# Editing a minibinder against a Vibrio DUF3293 protein

A loop tryptophan, the bulkiest side chain on offer, was the landmark of the site chosen on a DUF3293 domain-containing protein from Vibrio. The site also took in a helix near the target's N terminus, other loop residues and parts of its strands. The binder was a helical miniprotein of 71 residues. All structures and changes in binding described here came from computation, and none was measured.

Target sequence: MVIEQTLWDAYKAIFFFVDKKLSFSQFCVITAWNPNSIRCSVHKNKSANKALENDLLQYRYESILAGSRDKMWTEESYAVVLSRLDSTKLAKKYRQNAIYYVQNDRIYLIPCVDCGRAEIQIGRFSQRVIDLRYGKK

Starting binder: NAAEREAGRQSFILAPLAGVLGWRGALEDPYFRQFVDSGRPLVRRLLRSPNPALRREARRVARKLSRVARQ

In the starting model, the binder's first helix lay against target L7, Y11, I38, R39 and the tryptophan, W73. Its second helix covered target T6, D9, A10, K12, A13, F15 and I122, and its third reached target R39. Each candidate carried one binder edit and was compared with the baseline, the best design up to that point.

(1) With I13->V, predicted binding went down. Binder I13, in the first helix, had rested against target T6 and L7, and valine still reached both. Next door, however, binder F12 lost touch with target Y11. Removing one carbon may have loosened the fit of this stretch of helix. Isoleucine stayed.

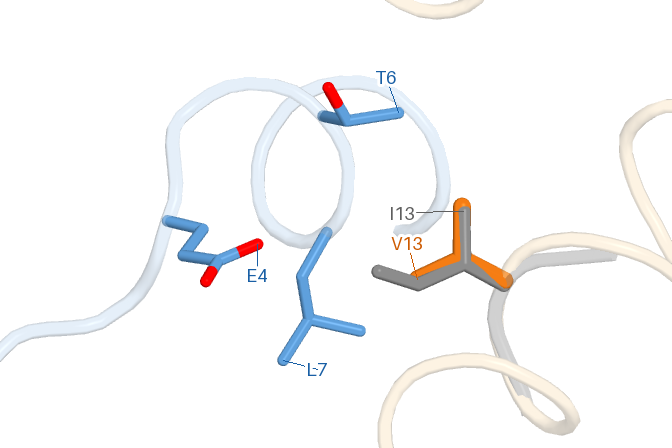
I13->V beside target E4, T6 and L7, with the old side chain in gray, the new one in orange and target residues in blue. Only one of the repeated predictions is pictured each time, with dashes for its possible hydrogen bonds; a bond that most other predictions lack is treated as absent in the text.

(2) The G19->R mutant looked like a long step backward in predicted binding. Binder G19, in the first helix, had only grazed target S68 and D70. An arginine might have been expected to pair with that aspartate, but the candidate could not be placed reliably on the target. There may have been too little room for a long side chain, and glycine was retained.

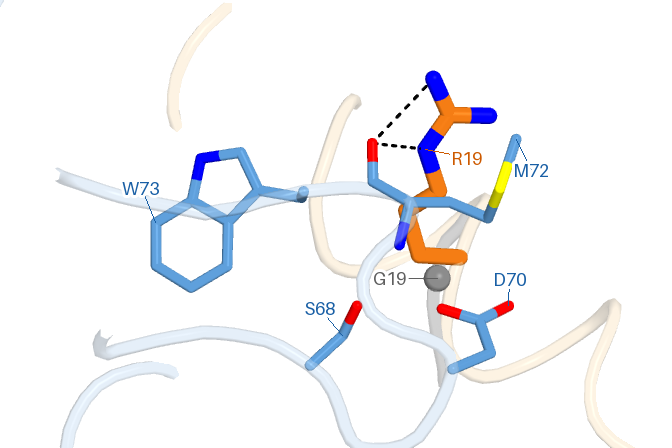
G19->R with target S68, D70, M72 and W73.

(3) The I13->A variant was predicted to bind much less strongly. Alanine removed most of the side chain that had met target T6 and L7, and no dependable model of the complex emerged. Taken with valine, this suggested that the more hydrocarbon position 13 lost, the worse the design fared.

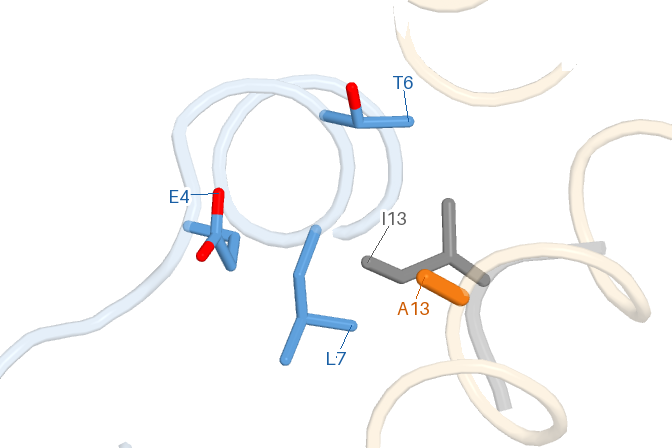
I13->A near target E4, T6 and L7.

(4) Relative to the baseline, L65->F was predicted to bind better. Neither leucine nor phenylalanine at this position in the binder's third helix made lasting contact with the target, although binder R9 now leaned on target I38. The larger ring may have adjusted how the binder's helices sat together, but the contacts did not establish a cause. This candidate became the baseline.

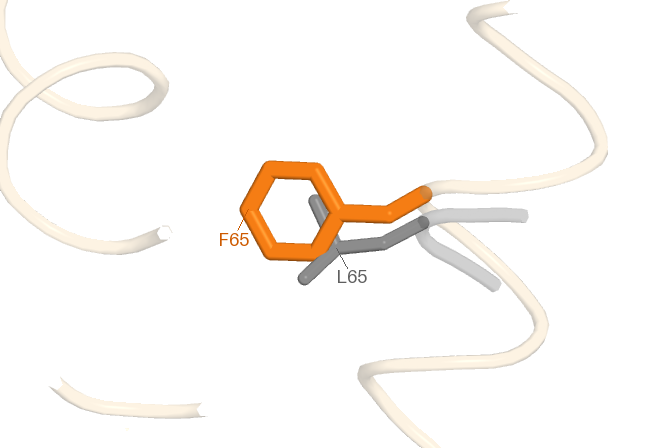
L65->F, with no target residue near enough to be drawn.

(5) Q34->R, when placed in the baseline, shifted predicted binding very unfavorably. Binder Q34, in the second helix, had lain against target D9 and formed a hydrogen bond with target K12. Arginine still touched D9, but it lost the hydrogen bond and brought a positive charge close to the lysine. A neutral amide probably suited this pair of oppositely charged neighbors better, and glutamine was kept.

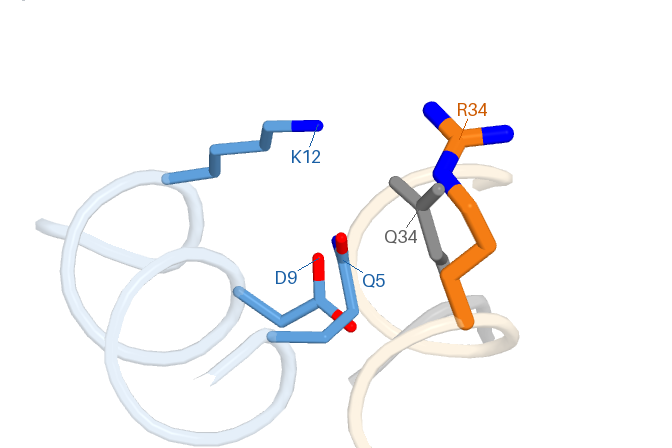
Q34->R among target Q5, D9 and K12.

(6) With I13->R, predicted binding fell sharply. The contacts of binder I13 with target T6 and L7 gave way to a complex too uncertain to interpret. Arginine had ample length but put a charge beside a leucine. With the valine and alanine results, this implied that the position needed both sufficient bulk and nonpolar character.

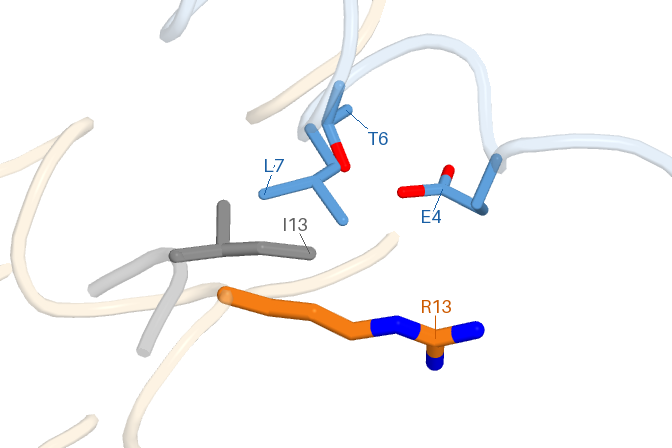
I13->R alongside target E4, T6 and L7.

(7) The E57->K mutant looked like a major setback in predicted binding. Binder E57, in the third helix, had formed a salt bridge with target R39, whereas lysine found no stable partner on the target. The hydrogen bonds from binder G8 and S11 to R39 disappeared too. The glutamate had probably held the arginine where the first helix could engage it.

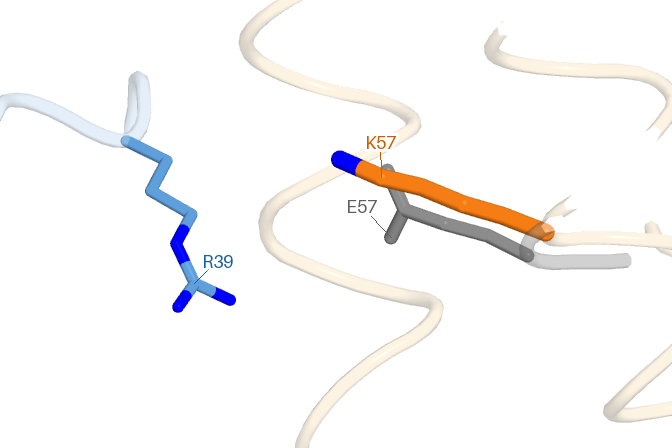
E57->K and target R39.

(8) The E57->H variant was also expected to bind far less strongly. The salt bridge and both hydrogen bonds to target R39 were again missing, as was the contact of binder R9 with target I38. New contacts, binder F32 with target R128 and binder L42 with target T6, did not make up the difference. Because histidine is mostly neutral, losing the negative charge appeared sufficient to do the damage. Glutamate remained.

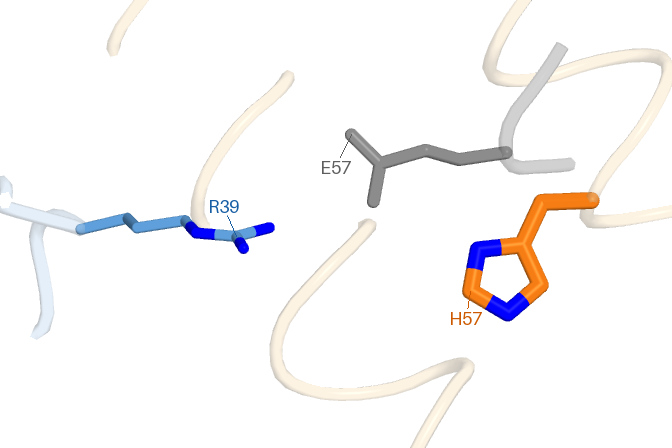
E57->H and target R39.

(9) Relative to the baseline, F12->E was predicted to bind far worse. Binder F12, in the first helix, had nestled among target L7, Y11, N34, S37 and W73. With glutamate, no trustworthy bound arrangement was found. The likely reason was that a charged group, costly to strip of water, had replaced a ring well suited to these aliphatic and aromatic neighbors.

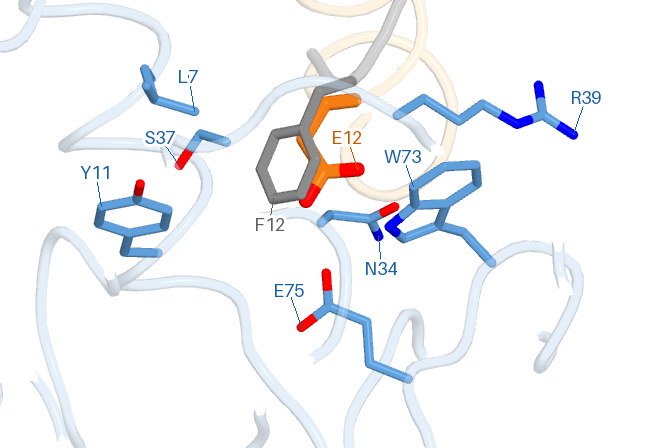
F12->E amid target L7, Y11, N34, S37, R39, W73 and E75.

(10) Y31->F, when placed in the baseline, shifted predicted binding very favorably. Binder Y31, in the second helix, had lain against target K12 and I122 while its hydroxyl bonded to the backbone of target Q121. Phenylalanine gave up that hydrogen bond and kept the ring contacts, and neighboring binder F32 now reached target R128. The hydroxyl may have cost more to bury than its bond repaid, or it may have held the ring in an awkward position. The edit was carried forward with L65->F.

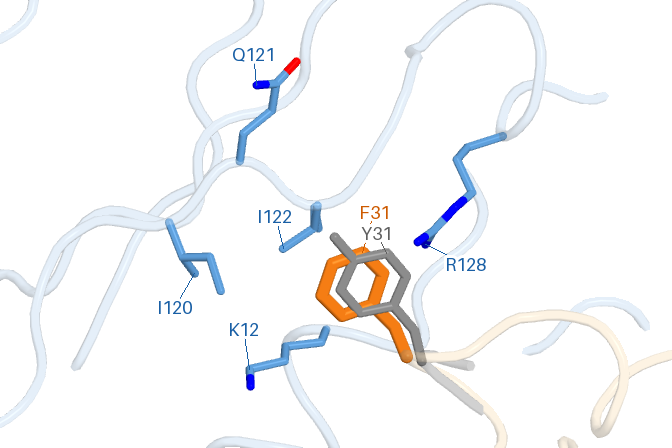
Y31->F with target K12, I120, Q121, I122 and R128.

(11) With Q34->R, tried again on the new baseline, predicted binding dropped steeply. This time arginine formed a salt bridge with target D9, but it again traded the hydrogen bond to target K12 for a like charge nearby. Binder P16 gained a contact with target A10, while binder R9, F32 and S38 lost interactions with target I38, F15 and T6, respectively. A new salt bridge, it seemed, could not pay for the neighboring repulsion and disturbed packing.

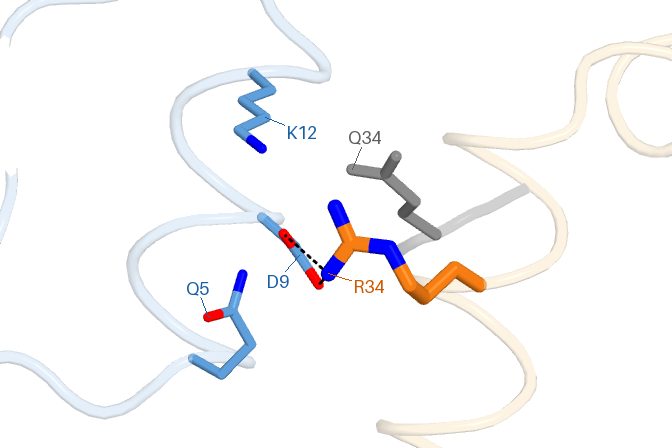
Q34->R in the F31 background, with target Q5, D9 and K12.

(12) The G8->M mutant looked much weaker in the prediction. Binder G8, in the first helix, had made a backbone-to-backbone hydrogen bond with target R39. Methionine lost this bond and only brushed target I38 and R39. Binder F12 picked up a contact with R39, but binder R5 came away from I38. Having no side chain had probably allowed the two backbones to approach closely.

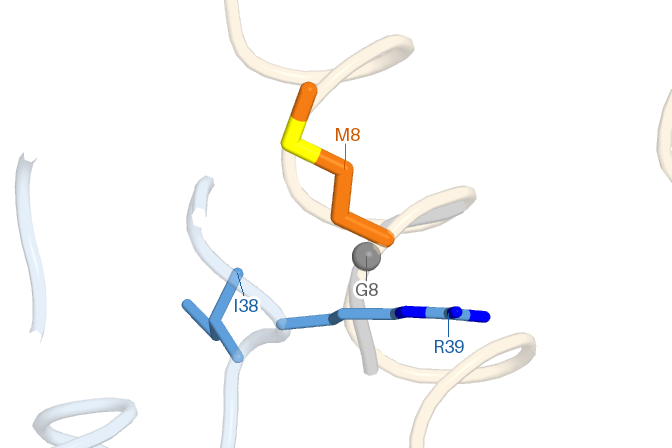
G8->M next to target I38 and R39.

(13) The F32->W variant was computed to bind much less strongly. Binder F32, in the second helix, had touched target A13, F15 and R128. Tryptophan kept A13 but met target K12 in place of the other two. Binder P16 and R60 gained contacts with target A10 and M72, yet the first helix lost its G8 hydrogen bond, its F12 contact with target N34 and its P16 contact with target W73. The larger ring appeared to have displaced the binder across the site.

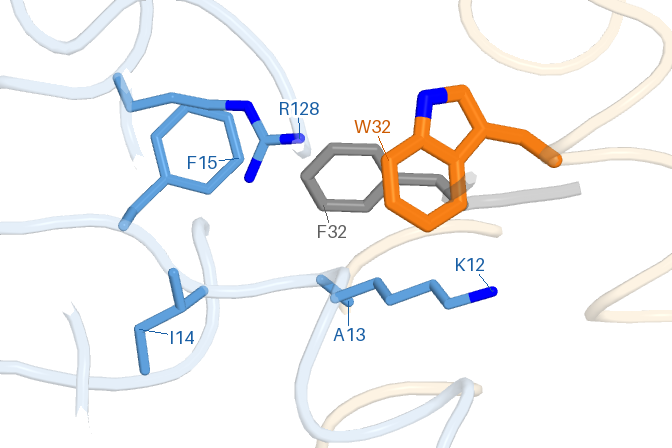
F32->W with target K12, A13, I14, F15 and R128.

(14) Relative to the baseline, G22->N was predicted to bind better. Binder G22, at the end of the first helix, had made no persistent contact with the target. Asparagine formed a hydrogen bond with target D70, and no other contact was lost. A short amide can donate to a carboxylate, and here it probably extended the edge of the interface without crowding it. The edit joined the baseline.

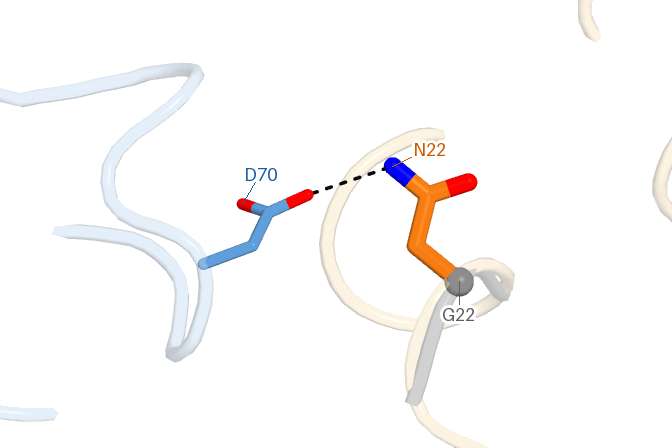
G22->N and target D70.

(15) F32->Y, when placed in the baseline, moved predicted binding sharply downward. Tyrosine kept the contacts with target A13 and F15 and added a hydrogen bond to the A13 backbone. It no longer reached target R128, however, and binder Q34 slipped off target D9. As with tryptophan, a larger and more polar ring seemed to fit less well than phenylalanine, which was retained.

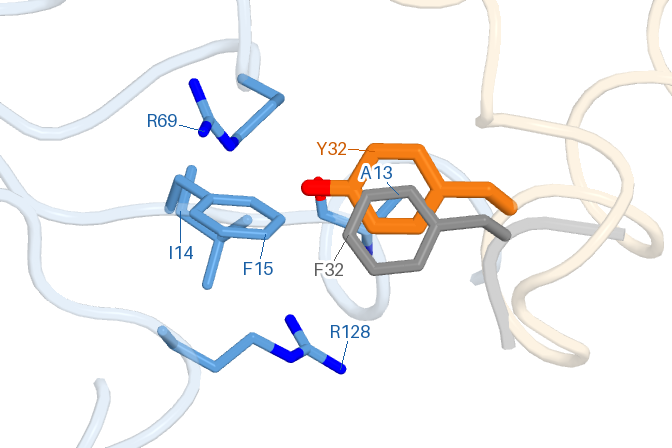
F32->Y with target A13, I14, F15, R69 and R128.

(16) With G8->Y, predicted binding went far down. The ring lay against target I38 and R39, but the backbone hydrogen bond was gone. Binder Q10, F12 and I13 gained interactions with target E4, R39 and T6, respectively, while binder R5 lost target I38 and binder S11 stopped resting against R39. The added contacts apparently could not replace the close approach that glycine allowed.

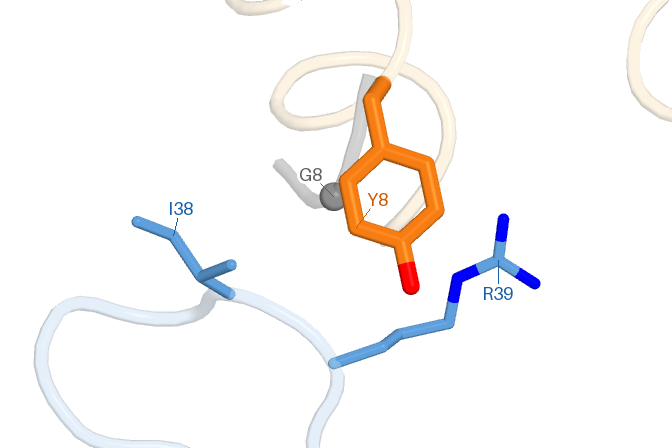
G8->Y beside target I38 and R39.

(17) The G8->F mutant looked like a large step backward in the model. Phenylalanine also met target I38 and R39 at the expense of the backbone hydrogen bond, and binder S11 and S38 lost their packing against target R39 and T6, respectively. Methionine, tyrosine and phenylalanine had all removed the same bond, which pointed to bulk as the shared problem. Glycine stayed.

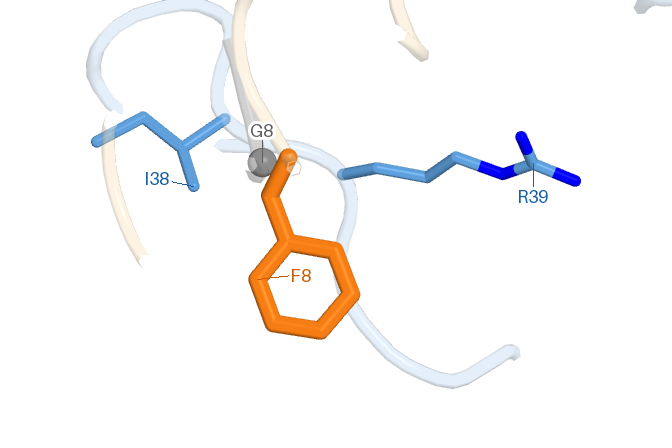
G8->F beside target I38 and R39.

The best design overall was L65->F + Y31->F + G22->N. It was predicted to bind far better than the starting binder, and its interface was modelled with confidence.

Final binder: NAAEREAGRQSFILAPLAGVLNWRGALEDPFFRQFVDSGRPLVRRLLRSPNPALRREARRVARKFSRVARQ

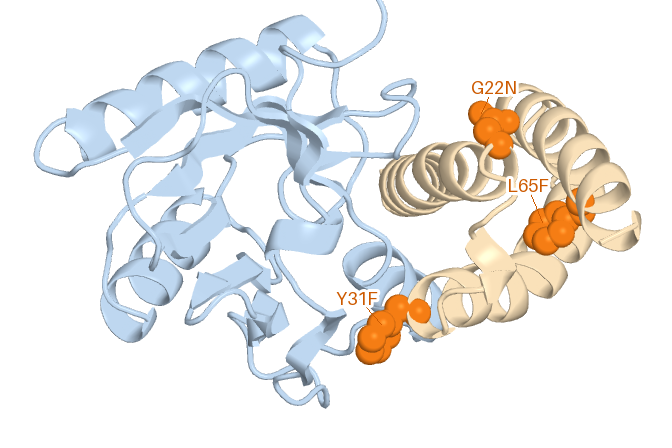
The final complex, with the target in pale blue, the binder in pale orange and the side chains that differ from the start as orange spheres.

The predictions favored a binder that met this target with closely fitted nonpolar side chains. These were phenylalanine at binder position 12 against target L7, Y11 and W73, isoleucine at 13 against target L7, and phenylalanines at 31 and 32 against target K12, I122, A13, F15 and R128. Binder A15, P16, W23 and F35 also lined the interface but were never varied. Phenylalanine at 65 was favored without touching the target.

Among polar contacts, the predictions favored engaging target R39 through an acidic side chain at binder position 57 and the backbone of a glycine at 8, with a further hydrogen bond from binder S11. Neutral amides suited binder position 34, beside target D9 and K12, and position 22, beside target D70. The things to avoid were bulk at binder position 8, arginine at 19, smaller side chains at 13, charge at 12 or 13, loss of the acid at 57, positive charge near target K12, a ring hydroxyl at 31 or 32, and a larger ring at 32.